Biochemist: The target is a DUF5071 domain-containing protein from Paenibacillus: MAAGYKLAYSRKVCNLLLTVPKETVPYVAEVLNGGDDIWKEWCLQCYVSQLPEEFRHPLETQIQRIAYNPTKGEELEEVHITARELLKDFS

The starting binder is a nanobody: EVQLVESGGGLVQTGGSLRLSCTASGSILSFIVMGWYRQVPGTQYELVAGIAIGDNTYYEDSVKGRFTISRDNAKNTLYLQMNSLKPEDTGMYYCAGIYRDGPRESWGQGTQVTVSS

Backbone model:
Amino acid sequence: MAAGYKLAYSRKVCNLLLTVPKETVPYVAEVLNGGDDIWKEWCLQCYVSQLPEEFRHPLETQIQRIAYNPTKGEELEEVHITARELLKDFS
Amino acid sequence: EVQLVESGGGLVQTGGSLRLSCTASGSILSFIVMGWYRQVPGTQYELVAGIAIGDNTYYEDSVKGRFTISRDNAKNTLYLQMNSLKPEDTGMYYCAGIYRDGPRESWGQGTQVTVSS
């Protein structure tokens, strides 16, 4: 197996995912519901930050949870800070 | 889990062409994105070309106009047509896919492409 765990952190893959947001929002939702806080931060920084407004609603509840009720791991990776910044645009 | 197997690599002279194939053990519609990556050992993987569900494509700048990604859903096969090959295209080429139902990936074992000057 290739040492390709960096696929998910690739800016180019993120941009390709953004070309089909209706299909890829559920993938990001599962990341945000998971346990990999580095991955969550990347998804917020790269994917959600560029996601057109009409596709953001399904992610809003989990982003609000991270912003205002983060786990300790989410705090250490500063995911809650990124989530708060993103929510400024969701209203 | 969908298995991916690459073929079509080989030795070719500068200016030549190769067509890589990636055959899946199941439906390639299991993936929201598939792509071809290349690596010279000891270096980072480089995304060469990608194709999303719905057929949007991506090409790395150094291969635009020379490489074409495509797929045949009936044959569950992803292709990379490589024209006007250059020595800097030499590397191990991998087929990879990102599953539509979760943050996981499948990778093939790779096929070697060597472009001689």
């Amino acid at each position: 197996m290739a040492a390709g765990y960096k696929l998910a952190y690739s800016r180019k893959v993120c941009n390709l995912l953004l070309t089909v947001p209706k299909e890829t929002v559920p993938y990001v939702a599962e990341v945000l519901n998971g346990g990999d806080d580095i991955w969550k931060e990347w998804c917020l920084q790269c994917y959600v930050s560029q996601l057109p407004e009409e596709f953001r609603h399904p992610l809003e509840t989990q982003i609000q949870r991270i912003a205002y009720n983060p786990t300790k791991g989410e705090e250490l990776e500063e995911v809650h800070i990124t989530a708060r910044e993103l929510l400024k645009d969701f209203s | 889990e969908v298995q991916l197997v690459e073929s079509g690599g080989g030795l070719v002279q500068t200016g030549g062409s190769l067509r890589l194939s990636c055959t899946a053990s199941g439906s390639i519609l299991s993936f929201i994105v598939m792509g071809w990556y290349r690596q010279v050992p000891g270096t980072q993987y480089e995304l060469v070309a990608g194709i999303a569900i719905g057929d949007n494509t991506y090409y790395e700048d150094s291969v635009k106009g020379r490489f074409t990604i495509s797929r045949d859903n009936a044959k569950n096969t992803l292709y990379l047509q490589m024209n006007s090959l250059k020595p800097e295209d030499t590397g191990m080429y991998y087929c990879a896919g990102i599953y539509r139902d979760g943050p996981r990936e499948s990778w093939g074992q790779g096929t070697q492409v060597t472009v001689s000057s």

How does it sit?

Structural biologist: Every structure and outcome here is computed, not measured. With each chain numbered sequentially, CDR1's Ile32 and Val33 lie against the target's helical Leu16, Leu17, Thr24 and Tyr27. CDR2 meets target Lys12, Leu16, Thr19 and Glu23, while CDR3 reaches Leu7, Tyr27 and Trp39. The framework touches Ala2, Leu7 and Lys12. This design is our first template, the best so far against which mutants are compared.

Biochemist: Does I32H in the binder hurt or help binding?

Structural biologist: It is predicted to hurt. Ile32 rests on target Leu17, Thr24 and Tyr27, and with histidine no reliable pose emerges. In this template, a polar ring may be a poor substitute on that largely hydrophobic patch.

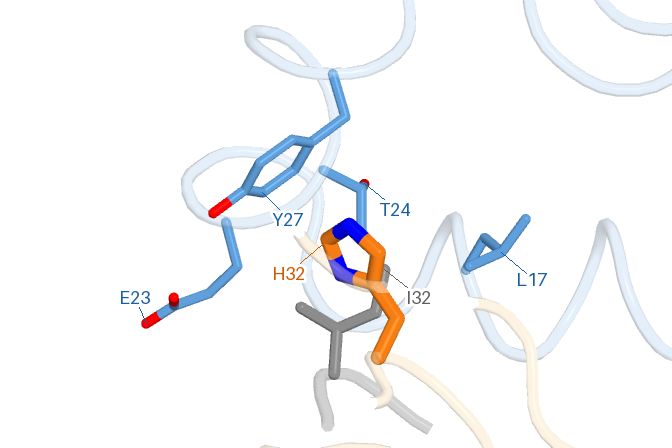
I32H beside target Leu17, Thr24 and Tyr27, with the old side chain gray, the new one orange and target residues blue. Throughout, dashed lines are the polar contacts of just the one model drawn; the description keeps to bonds found in a majority of the models.

Biochemist: How does the mutant with I32T, N56D and P103L compare?

Structural biologist: Its predicted affinity falls far short, and its placement is uncertain. The original residues touch the target's Leu17 patch, Thr19 and Trp39 respectively, so any of the mutations could be responsible.

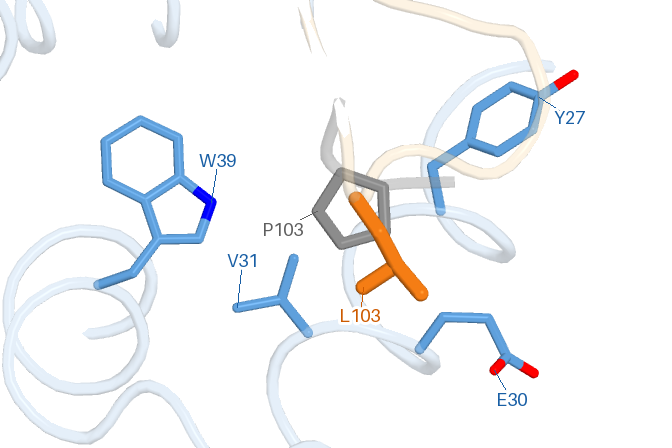
P103L near target Tyr27, Val31 and Trp39.

Biochemist: If we make G102I, do we lose affinity?

Structural biologist: No, predicted affinity holds. Glycine and isoleucine alike only graze target Tyr27 from CDR3, so the added bulk apparently finds little to grip. The template stays.

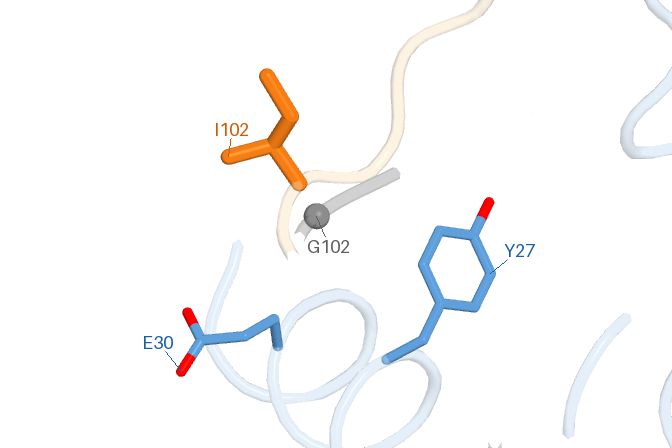
G102I near target Tyr27 and Glu30.

Biochemist: Does R100I help or hurt?

Structural biologist: It helps in the model. Arg100 in CDR3 has no stable partner, whereas isoleucine settles against target Tyr27. A compact hydrophobic group probably suits that ring, although binder Ile53 leaves Glu23 and Tyr94 leaves Ala2. This becomes the template.

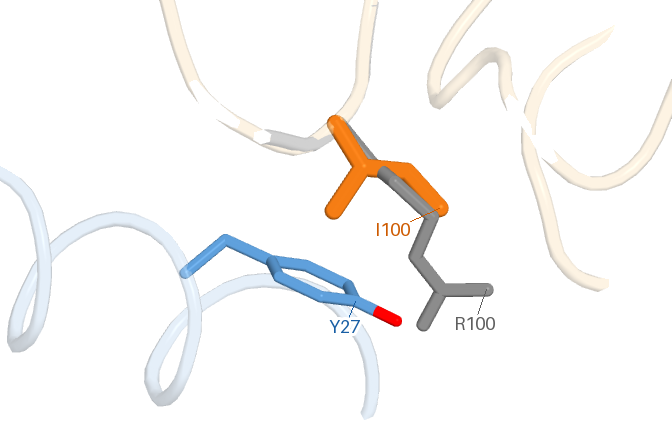
R100I beside target Tyr27, with the earlier binder superposed on the mutant's pose.

Biochemist: How do I32E, I51V and T57I together compare with it?

Structural biologist: They are predicted to be far weaker, with no dependable pose. CDR2's Ile51 and Thr57 only brush target Leu16. I suspect the charge introduced beside target Leu17 at position 32, but this mutant cannot isolate it.

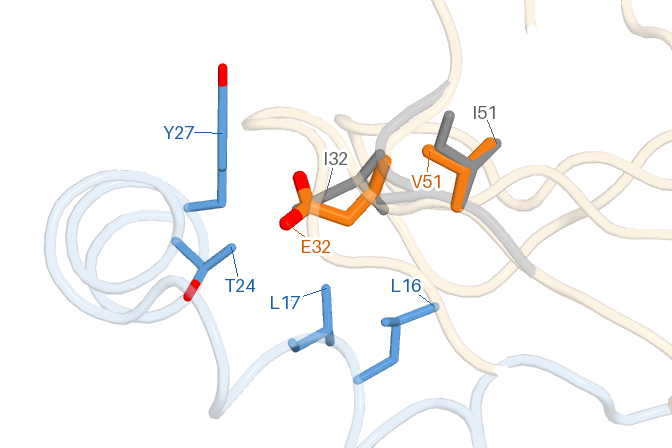
I32E and I51V superposed on the template's pose, near target Leu16, Leu17, Thr24 and Tyr27.

Biochemist: Do we lose affinity with I98R?

Structural biologist: Yes, predicted affinity drops sharply, and the binder cannot be placed with confidence. In this template, CDR3's Ile98 lies against target Leu7, Ala8 and Val13. A long, charged arginine is probably hard to accommodate there.

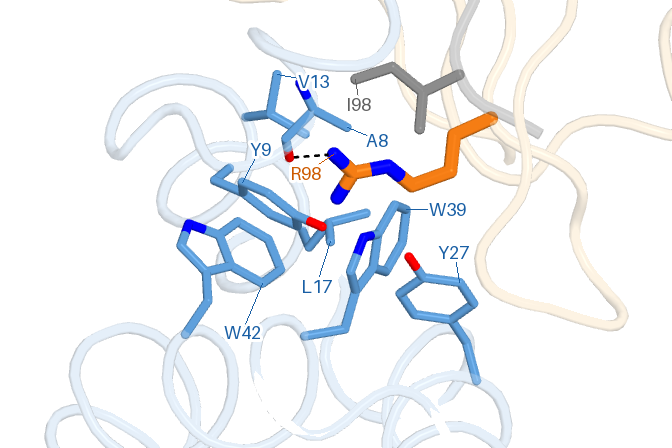
I98R among target Ala8, Tyr9, Val13 and Leu17.

Biochemist: Does combining I32H, I98N and G102T hurt or help?

Structural biologist: It is predicted to help. Asn98 gives up target Leu7 and Val13 but keeps Ala8 and hydrogen-bonds to its backbone. His32 retains only Tyr27, while binder Ile100 takes up Leu17 and Thr24. Thr102, like the glycine, just skims Trp39. No single mutation can claim the gain, but I32H was unfavorable alone in the starting design, so context evidently matters. All three enter the template.

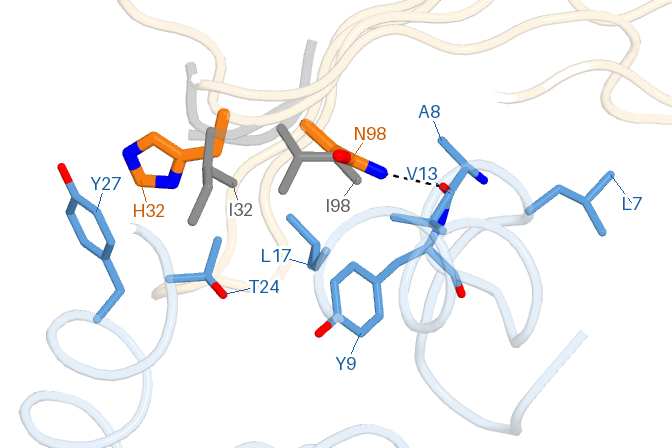
I98N and I32H near target Ala8, Leu17, Thr24 and Tyr27.

Biochemist: How does Y99T compare?

Structural biologist: It far outperforms the template in predicted affinity. Tyr99 only grazes target Tyr9 and Trp39, and threonine makes no lasting contact. Elsewhere, binder His32 gains Leu17 and Thr24, and Val33 trades Val13 for Leu16, though Asn56 loses a hydrogen bond to Thr19. Removing the bulky ring may let the loops seat better. This is the new template.

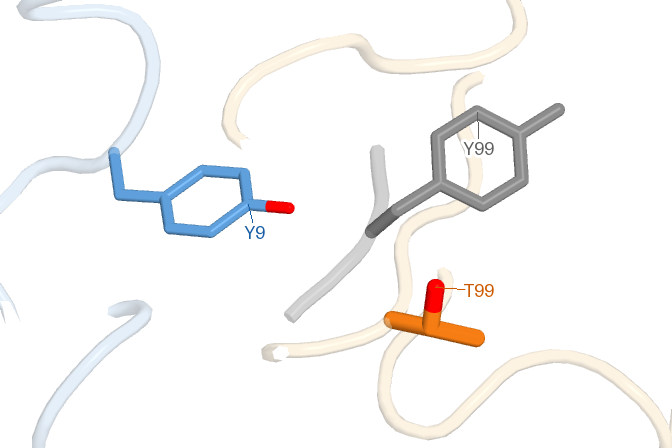
Y99T near target Tyr9.

Biochemist: If we make I51F, does affinity fall?

Structural biologist: Yes, steeply in the prediction. Neither side chain does more than brush target Leu16, yet the binder shifts: His32 loses Leu17 and Thr24, and Ile53 moves from Val20 to Tyr27. The larger ring may disturb the packing that supports CDR2.

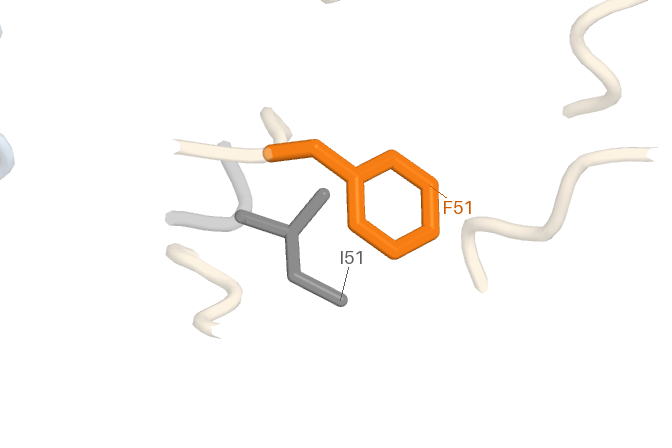
I51F, with no target residue close enough to be drawn.

Biochemist: Is I100Y a help or a hindrance?

Structural biologist: A major hindrance, computationally, leaving no trustworthy pose. Ile100 now nestles among target Leu17, Thr24, Val28, Trp42 and Tyr47, and its backbone hydrogen-bonds to Trp39. Tyrosine is probably too large for that pocket.

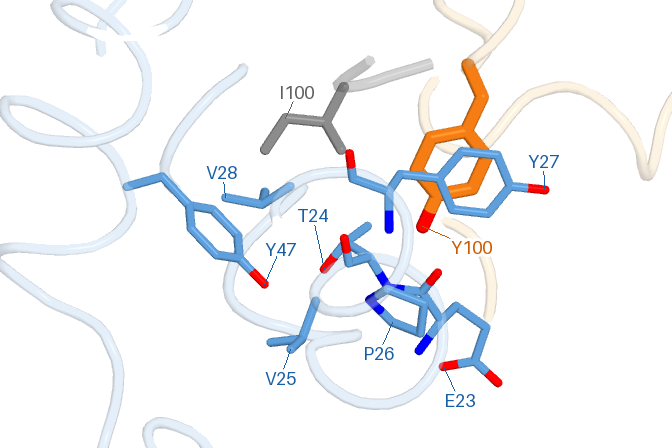
I100Y superposed on the template's pose, near target Thr24, Tyr27, Val28 and Tyr47.

Biochemist: How does I100L measure up?

Structural biologist: It closely matches the template's predicted affinity. Leucine keeps target Leu17, Thr24, Val28 and the backbone bond to Trp39, exchanging Trp42 and Tyr47 for Tyr27. Similar size and hydrophobicity seem to suffice, even though binder His32 loses Leu17 and Thr24. The template keeps isoleucine.

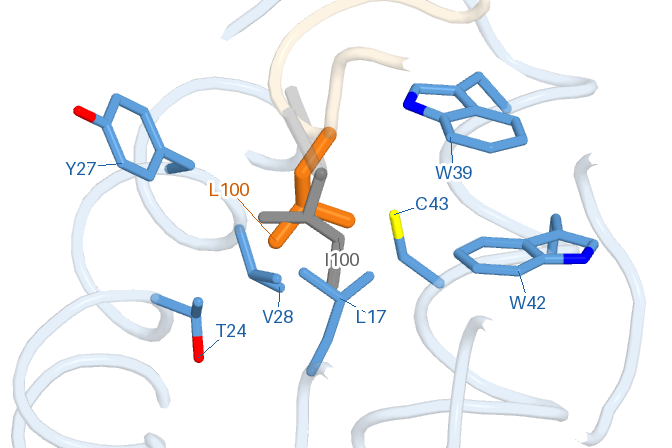
I100L among target Leu17, Thr24, Tyr27, Val28 and Trp39.

Biochemist: Does T57S cost affinity?

Structural biologist: No, it is predicted to be kept. Both residues sit at the fringe of target Leu16, so threonine's methyl group probably contributes little. The template is unchanged.

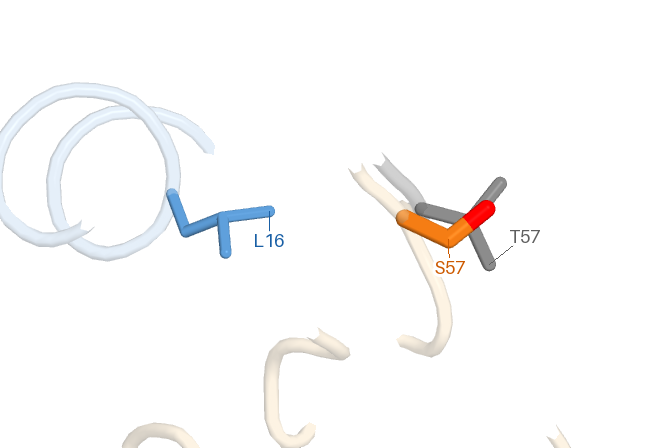
T57S near target Leu16.

Biochemist: Does T102I hurt or help?

Structural biologist: It hurts badly in the model. Threonine skims target Trp39, and isoleucine skims that and Tyr9. Binder His32 loses Leu17 and Thr24, and Val33 loses Leu16, but I100L shows those same losses without penalty. The contacts don't explain this, and isoleucine here was neutral in the starting design.

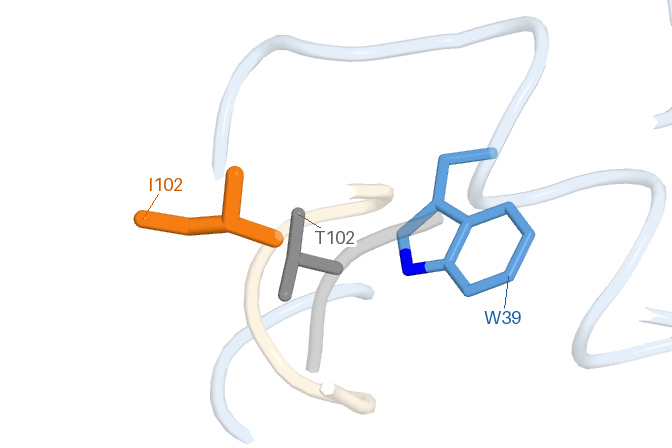
T102I near target Trp39.

Biochemist: Where does N56L stand against the template?

Structural biologist: Far below it in predicted affinity, with the pose unresolved. CDR2's Asn56 lies against target Thr19. Leucine cannot offer that hydroxyl a polar partner, and it may also alter the loop's turn.

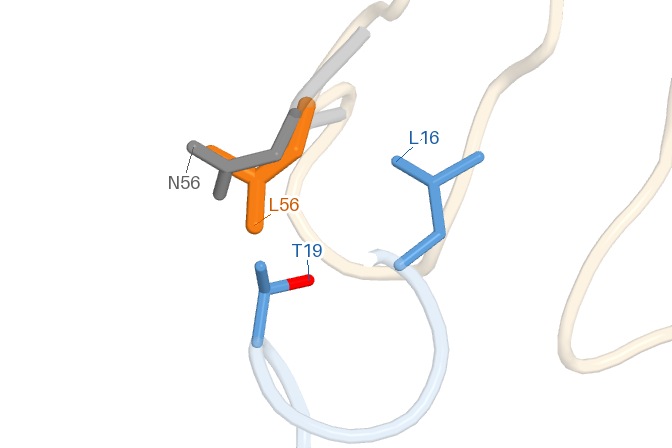
N56L superposed on the template's pose, near target Leu16 and Thr19.

Biochemist: If we make A52M, Y58L and I100M, do we lose affinity?

Structural biologist: Yes, a large loss is predicted, and no convincing pose remains. Ala52 and Tyr58 both cover target Leu16, Tyr58 also meets Lys12, and Ile100 fills the pocket. All three contacts are reshaped at once, so the blame cannot be divided.

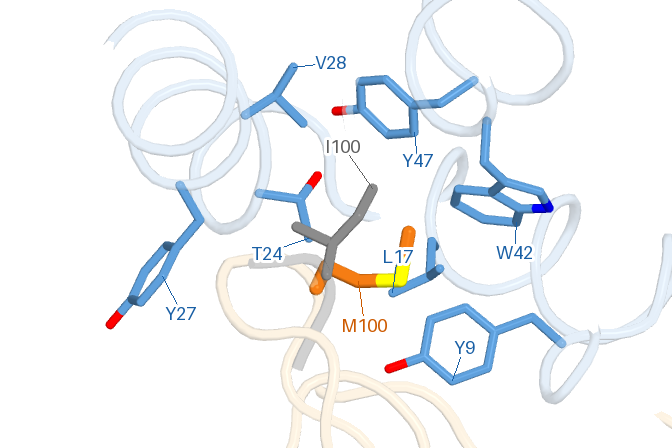
I100M superposed on the template's pose, among target Leu17, Thr24, Val28, Trp42 and Tyr47.

Biochemist: Does A52N help or hurt?

Structural biologist: It is predicted to hurt. Alanine simply rests on target Leu16, while asparagine hydrogen-bonds to that residue's backbone and to Thr19, and touches Val20. Binder Asn56 and Tyr58 gain hydrogen bonds too. Perhaps these fail to repay the cost of burying an amide and losing the snug methyl contact.

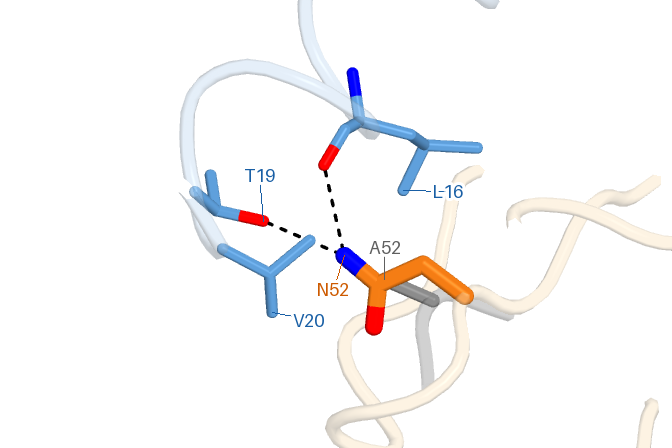
A52N beside target Leu16, Thr19 and Val20.

Biochemist: How does the combination of I100L, D101G and P103A compare?

Structural biologist: Its computed affinity falls far short. Leu100 stays in the pocket, and Ala103 still meets target Trp39. Gly101 removes a negative charge near target Glu30 but gives up aspartate's packing on Tyr27. Since I100L alone is neutral, suspicion falls on the other mutations or their combination with it. Adding glycine and removing proline could loosen CDR3.

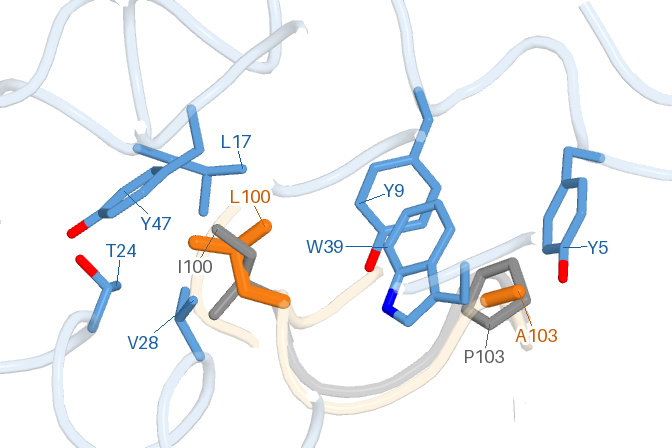
I100L and P103A near target Leu17, Val28, Trp39 and Tyr47.

Biochemist: Which design is best overall?

Structural biologist: The one carrying I32H, I98N, Y99T, R100I and G102T: EVQLVESGGGLVQTGGSLRLSCTASGSILSFHVMGWYRQVPGTQYELVAGIAIGDNTYYEDSVKGRFTISRDNAKNTLYLQMNSLKPEDTGMYYCAGNTIDTPRESWGQGTQVTVSS

It is predicted to bind far better than the start, with a confidently modelled interface.

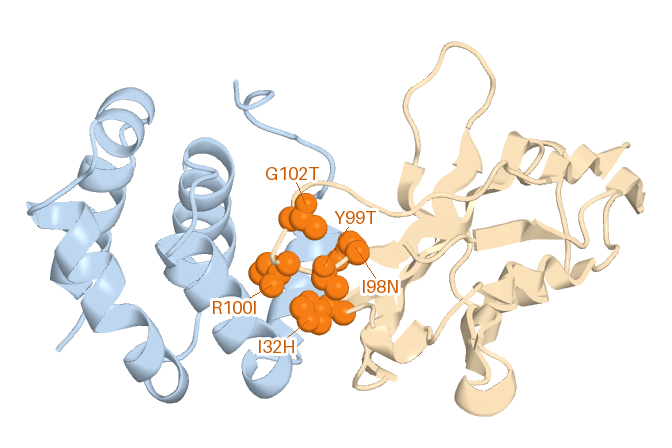
The final complex, with the target pale blue, the binder pale orange and side chains that differ from the start as orange spheres.

Biochemist: So what does this target want from a binder?

Structural biologist: The predictions favor close packing on its helices. Binder position 100 suits isoleucine or leucine, reaching the pocket around target Leu17, Thr24 and Val28 while its backbone bonds to Trp39. Binder His32 and Val33 cover target Leu16, Leu17, Thr24 and Tyr27, though histidine is favored only alongside the CDR3 mutations.

In CDR2, they favor a small Ala52 and an aromatic Tyr58 over target Leu16, Ile53 against Val20 and Glu23, and a polar Asn56 beside Thr19. In CDR3, they favor threonine over tyrosine at 99, and keeping Asp101 on target Tyr27 and Pro103 on Trp39, although those two are never varied alone.

They disfavor bulky rings at binder positions 51 and 100, arginine at 98, leucine at 56 and, in the final setting, isoleucine at 102. Extra hydrogen bonds do not guarantee better predicted binding, and residues that hardly touch the target can still matter greatly.